What a DUF3846 domain asks of a nanobody

The target is a DUF3846 domain-containing protein from Eubacteriales, and the sequence here may be only one domain of it. The binder is a nanobody, a single antibody domain that reaches its target mostly through three loops, CDR1, CDR2 and CDR3. Both chains are numbered straight along the sequence shown.

Target: MNEKITVLLVEPGKYPKPIEIEDTLEAMQEVVGGDIEEYMPFDDEVAIICNEEGKMNGSQLNRAVYSKDKQILDVIAGKFFIAYAPFESESFLSMPKDLMKKYEDKFRYPEKFYKTPAGVEAKAYKPVSKDMER

The site combines strand and loop. Its strands include E37 to M40, V75, A77, K112 to K115 and V120; its loops include E52 to G54, N57 to L61 and T116 to G119. A binder therefore meets lysine charge, small greasy patches around L61, V75 and A77, and exposed backbone.

Starting binder: QVQLVESGGGLVQAGGSLRLSCAASGSTVNLLNTGWYRQAPGKQRELVAAIRGEDITNYADSVKGRFTISRDNAKNTVYLQMNSLKPGDTAVYYCNLIGFEDDTGYLYWGQGTQVTVSS

A model of the two together, with the target as the first chain:
Amino acid sequence: MNEKITVLLVEPGKYPKPIEIEDTLEAMQEVVGGDIEEYMPFDDEVAIICNEEGKMNGSQLNRAVYSKDKQILDVIAGKFFIAYAPFESESFLSMPKDLMKKYEDKFRYPEKFYKTPAGVEAKAYKPVSKDMER
Amino acid sequence: QVQLVESGGGLVQAGGSLRLSCAASGSTVNLLNTGWYRQAPGKQRELVAAIRGEDITNYADSVKGRFTISRDNAKNTVYLQMNSLKPGDTAVYYCNLIGFEDDTGYLYWGQGTQVTVSS
């Protein structure tokens, strides 16, 4: 029986959500839709797990990573998840509650990307809810 | 659909220079949001240099003052001039750019070019 870990799923056009996945390569590959790549642009010991570059050519833009000056430093395309990746661990771990909250807030709103004369810009937006009740 | 091809990699002695090229073809592309990344064996891919607008560039601290990103819109090509190379710069170098179809943005990557810096 494989262990399960709780990670933060981030999809284009959607709010992020905590999900449980098996702690196996196959489960991680199923989430991102191919071979996985680890990306660690933050000071926290968390890793973004996304599709390997060779299989993401032409992937839809998902979220920007910003500098402290609020400029786009990088843009992540396609579905990804965030896992806890402390130095001393060989494997990814469940996101601690405080880091889960922090990264839910950081990636809370999906972003729309625009071509402008000055380059690419991003704007956060609230996705349209299917819940039409009062 | 956009295709990117990197070239200009190779073996060079420490202190030497290389110029990488990233040629874009296919759908109409915009070189105002493009970047060079590198990945050494066993390490994550890292941003090296990026163009974020007509006069806006960003560099990783480890390459500031040594590397210069530039573009030639007429040739749909982005360059990375790498000077004062160190063994720690050894990696596969990739370029990417953002393209749009209708009003949806997409990220495109090249296949990479190997840079090896010998001591």

In the starting model, CDR3 does much of the work. Binder F100 lies against target F113, Y114, K115 and V120, while the backbones of binder G105 and L107 hydrogen-bond to those of target L61 and S59. Everything below is computed: the complexes are predicted structures, and each mutant is judged by how well its predicted interface scores, not by a measurement.

Would swapping the working design for the L32→Y/G53→L/G105→S/Y108→Q mutant improve our predicted hit? No, the model sees a large setback, and the working design stays. Before the change, binder L32 touches target A118 and G119, G53 comes near A118, G105 pairs with L61, and Y108 covers N57 and G58. Afterwards the binder can't be placed with confidence, so no new contacts can be read. One likely problem is glutamine at 108, which gives up an aromatic ring, though four mutations share the blame.

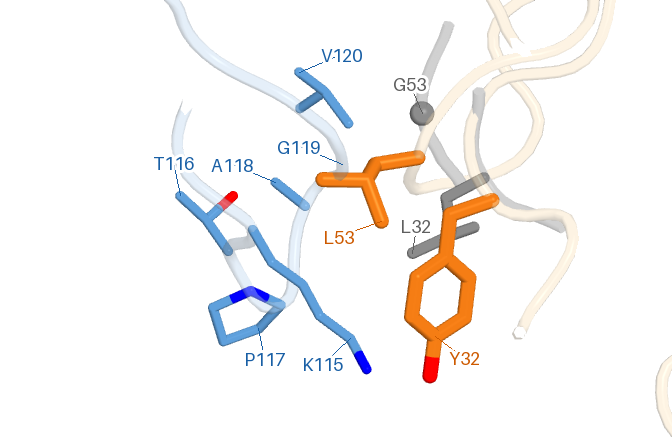
The L32→Y and G53→L mutations, with the old side chains gray, the new ones orange and target residues K115 to V120 blue, the mutant laid onto the earlier design's pose. Throughout, dashed lines are the polar contacts of just the one model drawn; the discussion ignores those that don't recur across predictions.

If Y106→L/L107→F went into the binder, would the modelled complex be more or less stable? Far less stable, so neither mutation is kept. Binder Y106 rests on target S59 and Q60; L107 sits against A77 and pairs with S59 through its backbone. The mutant has no trustworthy placement. Leucine loses the ring at 106 and phenylalanine adds bulk at 107, so either could plausibly disturb this stretch.

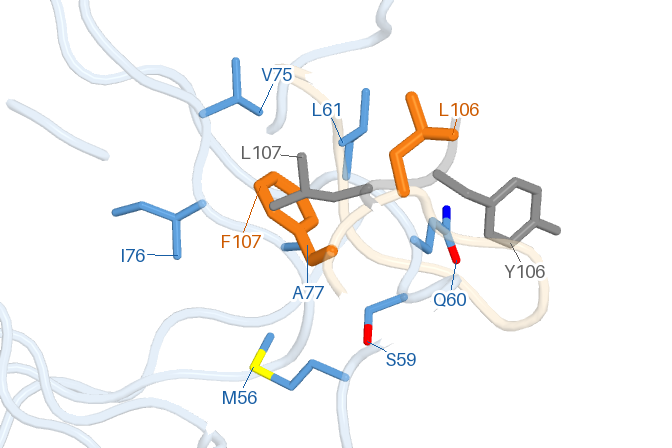
The Y106→L and L107→F mutations near target residues S59, Q60, L61, V75 and A77, laid onto the earlier design's pose.

Does V29→I/N30→S/T104→I make this a weaker predicted binder? No, a stronger one, and it becomes the working design. Binder I104 still covers target Q60, now with a greasier side chain. S30 loses N30's contact with K115, and residue 29 has no steady contact either way. Elsewhere, L32 now touches K115, the R52 side chain bonds to the backbone of A118 instead of L73, and E54 pairs with P117 backbone to backbone. The gain may come from this resettling, but the contacts don't show which mutation drives it.

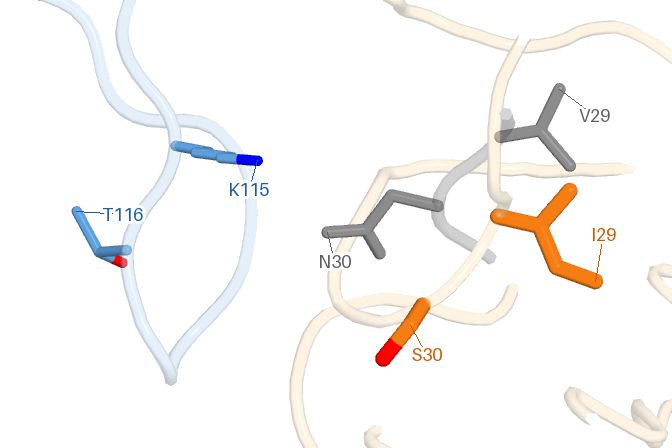
The V29→I and N30→S mutations beside target residues K115 and T116.

Does L32→V/R52→F/I104→V/G105→Y undermine what the working design already does well? Yes, severely by prediction, and the working design is unchanged. At stake are binder L32's contact with target K115, R52's side-chain bond to the A118 backbone, I104's cover of Q60 and G105's pairing with L61. None can be traced in the mutant, whose position is uncertain. Phenylalanine can't replace arginine's hydrogen bond, and tyrosine is far bulkier than glycine; either may contribute.

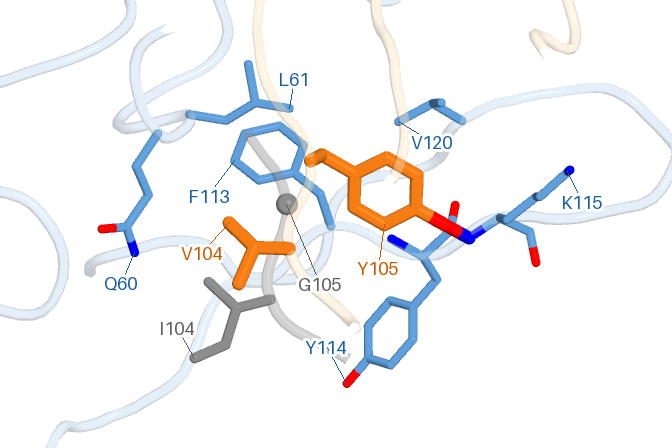
The I104→V and G105→Y mutations near target residues Q60, L61, F113, Y114, K115 and V120.

Would swapping the working design for the L32→D/R52→I/E54→P mutant improve our predicted hit? No, it is a clear setback, and the mutant is dropped. Binder D32 now touches target G119 rather than K115, I52 only comes near I72 and L73, and P54 rests on A118 without the old backbone pairing to P117. The backbone of I29 gains a bond to K115, but R45 loses its salt bridge with E37. Losing arginine's polar, charged side chain at 52 probably hurts, as isoleucine can't make its hydrogen bond.

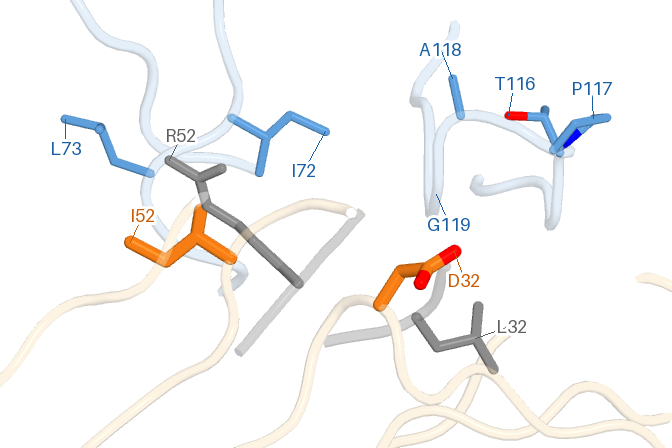
The L32→D and R52→I mutations near target residues I72, L73 and T116 to G119, with the old binder laid onto the new pose.

If L31→H/N33→V/F100→L/L107→H went into the binder, would the modelled complex be more or less stable? Much less stable; the working design carries on. It has L31 on target P117, N33 bonded through its side chain to the backbone of V120, F100 across F113, Y114, K115 and V120, and L107 against A77. The mutant's placement is too doubtful to show what replaces them. Valine can't make asparagine's side-chain bond, and leucine lacks phenylalanine's ring, so several contacts are probably weakened together.

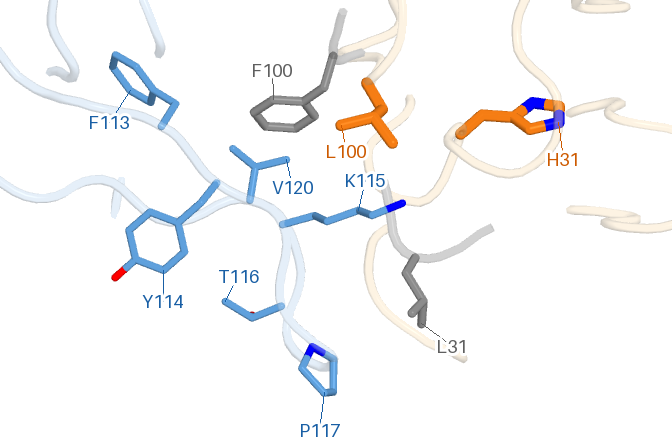
The L31→H and F100→L mutations near target residues F113 to P117 and V120, laid onto the earlier design's pose.

Does I98→T/Y106→L/Y108→L make this a weaker predicted binder? Yes, much weaker, and the mutations are not carried forward. Binder I98 fills a greasy patch of target L61, V75 and V120, while Y106 and Y108 spread over N57 to Q60. The mutant yields no reliable arrangement. Threonine is more polar than isoleucine, and both tyrosines lose their rings, which together may leave the CDR3 surface poorly matched.

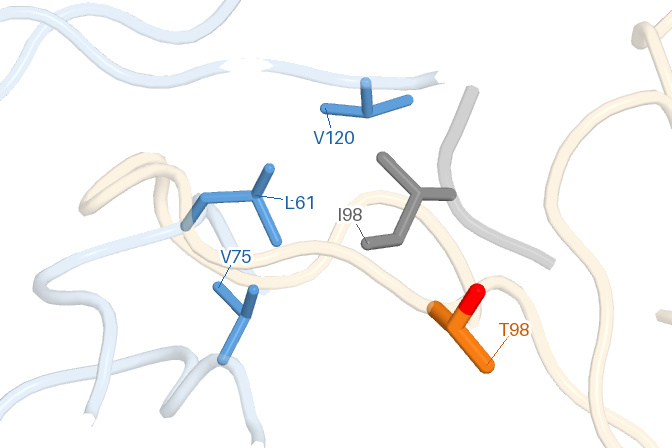
The I98→T mutation near target residues L61, V75 and V120, laid onto the earlier design's pose.

Does L31→N/N33→W/R52→W/G53→H undermine what the working design already does well? Yes, heavily in the model, so the working design stands. Here the new contacts are visible. Binder N31 gains hydrogen bonds around target P117, G119 and V120, and H53 touches A118. But W33 leaves V120 for I72, L73 and D74, W52 makes no firm contact, and E54 loses its pairing with P117. A large tryptophan probably can't occupy asparagine's place at 33, and the gains don't make up for the shift.

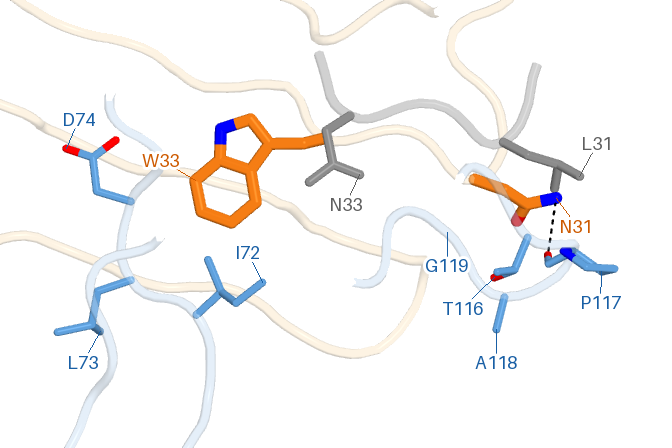
The L31→N and N33→W mutations near target residues I72 to D74 and T116 to G119.

Would swapping the working design for the S30→D/L32→W/Y106→F/L107→M mutant improve our predicted hit? Yes, an improvement, and it becomes the working design. Binder D30 forms a salt bridge with target K115. W32 covers K115, T116, P117 and G119, and its side chain bonds to the backbones of T116 and G119. F106 keeps S59 and Q60, while M107 keeps its pairing with S59 and reaches L61 and V75 as well as A77. Opposite charge at 30 and a larger aromatic surface at 32 plausibly help, though the four mutations arrive together.

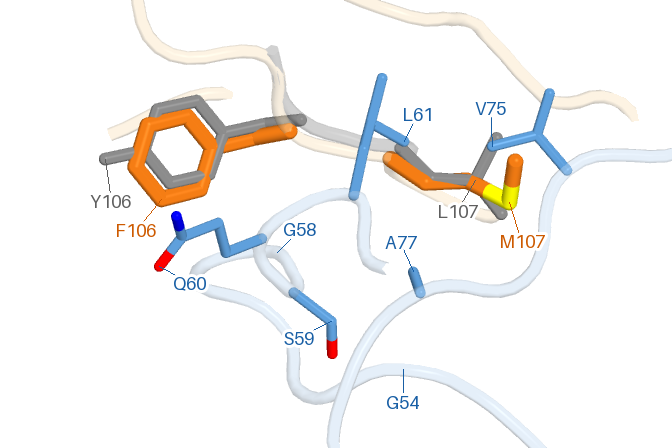
The Y106→F and L107→M mutations near target residues G54, G58 to L61, V75 and A77.

If W32→Y/I104→T/F106→Y/M107→L went into the binder, would the modelled complex be more or less stable? Far less stable, and the working design is kept. The mutant puts the starting side chains back at 104, 106 and 107, and a smaller aromatic at 32. With no dependable pose, the fate of W32's contacts with target K115 to P117 and G119, or M107's with L61, V75 and A77, is unknown. Less greasy surface at 104 and less aromatic area at 32 are reasonable suspects.

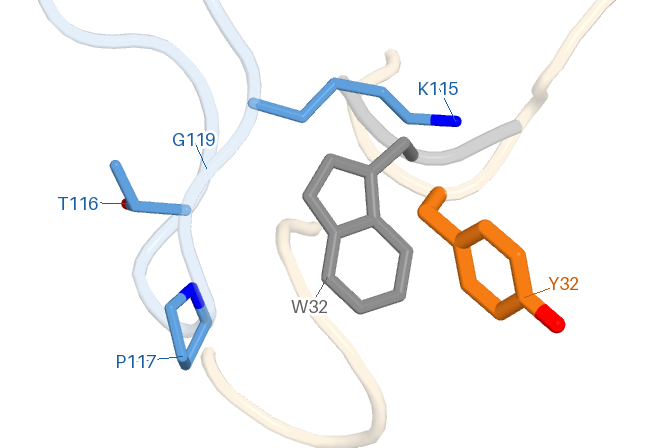
The W32→Y mutation near target residues K115, T116, P117 and G119, laid onto the earlier design's pose.

Does W32→G/E54→D/Y108→F make this a weaker predicted binder? Yes, by a wide margin, so the mutant is set aside. Binder G32 barely reaches target G119, D30 loses its salt bridge with K115, and I56 comes off A118. D54 shifts its backbone pairing from P117 to A118, and F108 still touches G58. The emptied position 32 is the likeliest weakness, since glycine has no side chain to replace tryptophan's broad cover.

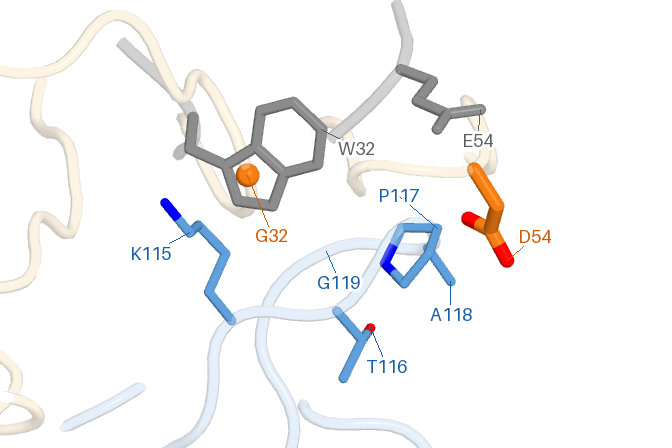
The W32→G and E54→D mutations near target residues K115 to G119.

Does G53→L/I56→L/I104→F undermine what the working design already does well? Yes, badly by prediction; the working design remains. Binder G53 lies close to target T116 to G119 without firm contact, I56 touches A118, and I104 covers Q60. The mutant can't be docked with confidence. Leucine at 53 and phenylalanine at 104 both add bulk, which may crowd the interface.

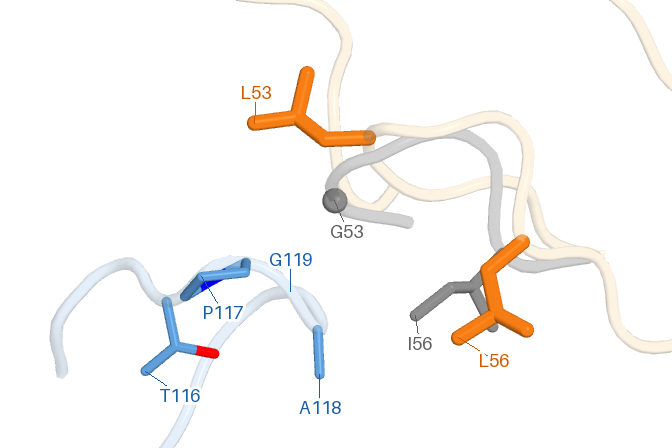
The G53→L and I56→L mutations near target residues T116 to G119, laid onto the earlier design's pose.

Would swapping the working design for the D30→S/W32→F mutant improve our predicted hit? No, a plain setback, and both original residues stay. Binder S30 hardly meets target K115, and the salt bridge is gone. F32 still covers K115, T116 and G119 but loses P117 and both side-chain bonds to the target backbone. Serine has no charge to offer the lysine, and phenylalanine can't form tryptophan's hydrogen bonds, which fits the result without separating the two.

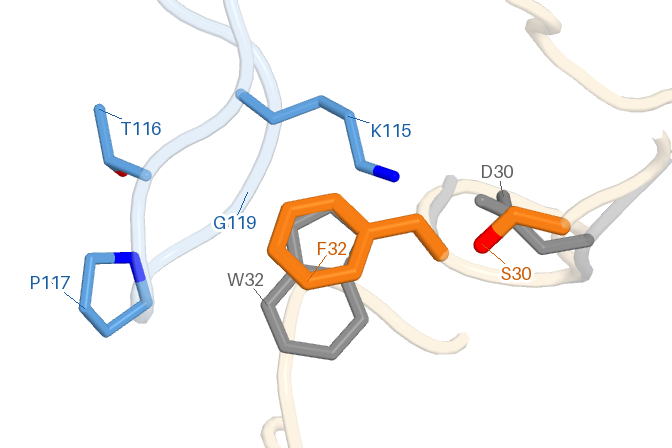
The D30→S and W32→F mutations near target residues K115, T116, P117 and G119.

If D103→G/F106→P/Y108→P went into the binder, would the modelled complex be more or less stable? Far less stable, and nothing is carried forward. Binder D103 bonds through its backbone to target K112, F106 covers S59 and Q60, and Y108 touches G58. No confident arrangement survives to compare. Proline stiffens a chain and removes an aromatic ring at each site, so two of them probably disrupt this CDR3 stretch.

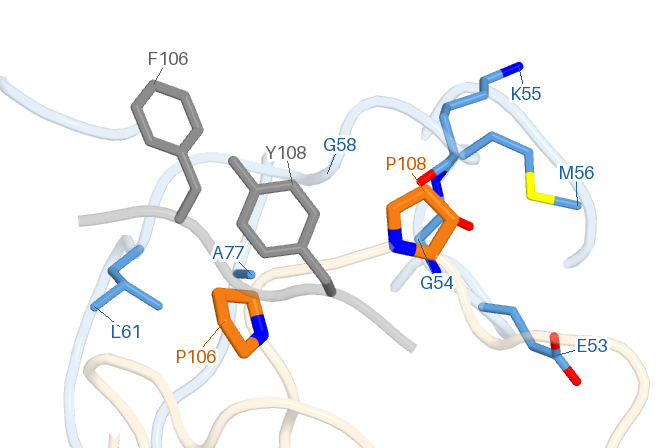
The F106→P and Y108→P mutations near target residues E53 to M56, G58, L61 and A77, laid onto the earlier design's pose.

Does I56→L/I98→L make this a weaker predicted binder? Yes, much weaker, so both isoleucines remain. Binder I56 touches target A118 and I98 touches L61, but the mutant's placement is unclear. Leucine is just as greasy and about as large, so the difference may lie in side-chain shape; the contacts can't confirm it.

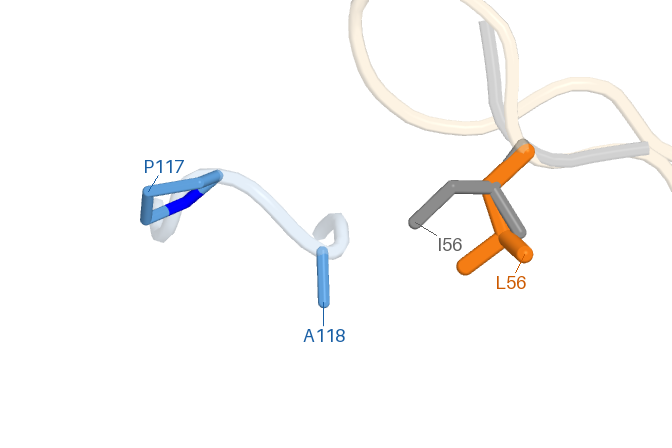
The I56→L mutation near target residues P117 and A118, laid onto the earlier design's pose.

Does T28→G/G99→N undermine what the working design already does well? No, it builds on it: the model predicts an improvement, and this becomes the working design. Neither binder residue steadily touches the target before or after, so direct contacts don't explain the gain. An effect on the loops' own shape is possible but unproven.

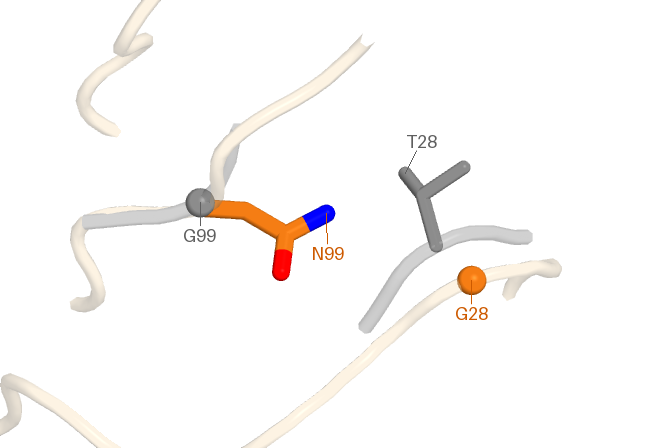
The T28→G and G99→N mutations, with no target residue close enough to be drawn.

This last mutant is the overall best, predicted to be far better than the starting binder.

Final binder: QVQLVESGGGLVQAGGSLRLSCAASGSGIDLWNTGWYRQAPGKQRELVAAIRGEDITNYADSVKGRFTISRDNAKNTVYLQMNSLKPGDTAVYYCNLINFEDDIGFMYWGQGTQVTVSS

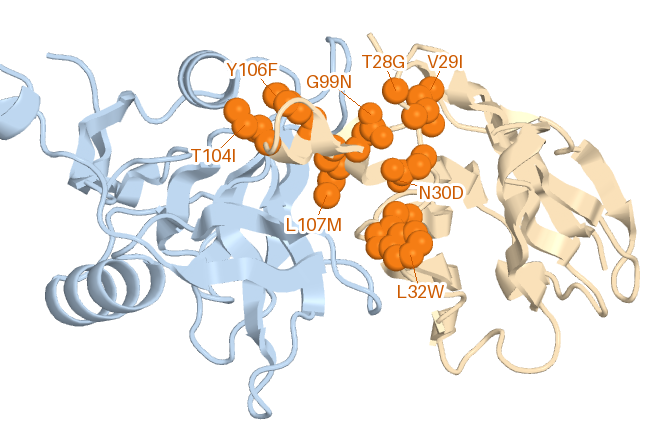
The whole final complex, with the target pale blue, the binder pale orange, and the side chains that differ from the start shown as orange spheres.

What does this target want from a binder? The predictions favor an acidic residue at binder position 30, facing target K115, and a tryptophan at 32, covering K115 to P117 and G119. Every mutant that replaces W32 with tyrosine, glycine or phenylalanine fares worse, though always alongside other mutations. In CDR2, they favor keeping R52, E54 and I56 and leaving G53 small.

In CDR3, they favor greasy side chains at 98, 104 and 107: isoleucine, isoleucine and methionine. Aromatics suit 100, 106 and 108, beside target F113 to K115, S59 and Q60, and N57 and G58. Glycine at 105 keeps the backbone pairing with L61. Things to avoid are prolines at 106 and 108, bulk at 53 or 105, and tryptophan or valine in place of N33. Most of these lessons come from mutations made together, so they are best treated as strong hints to test one at a time. Residues away from the target, such as 28 and 99, also deserve a try.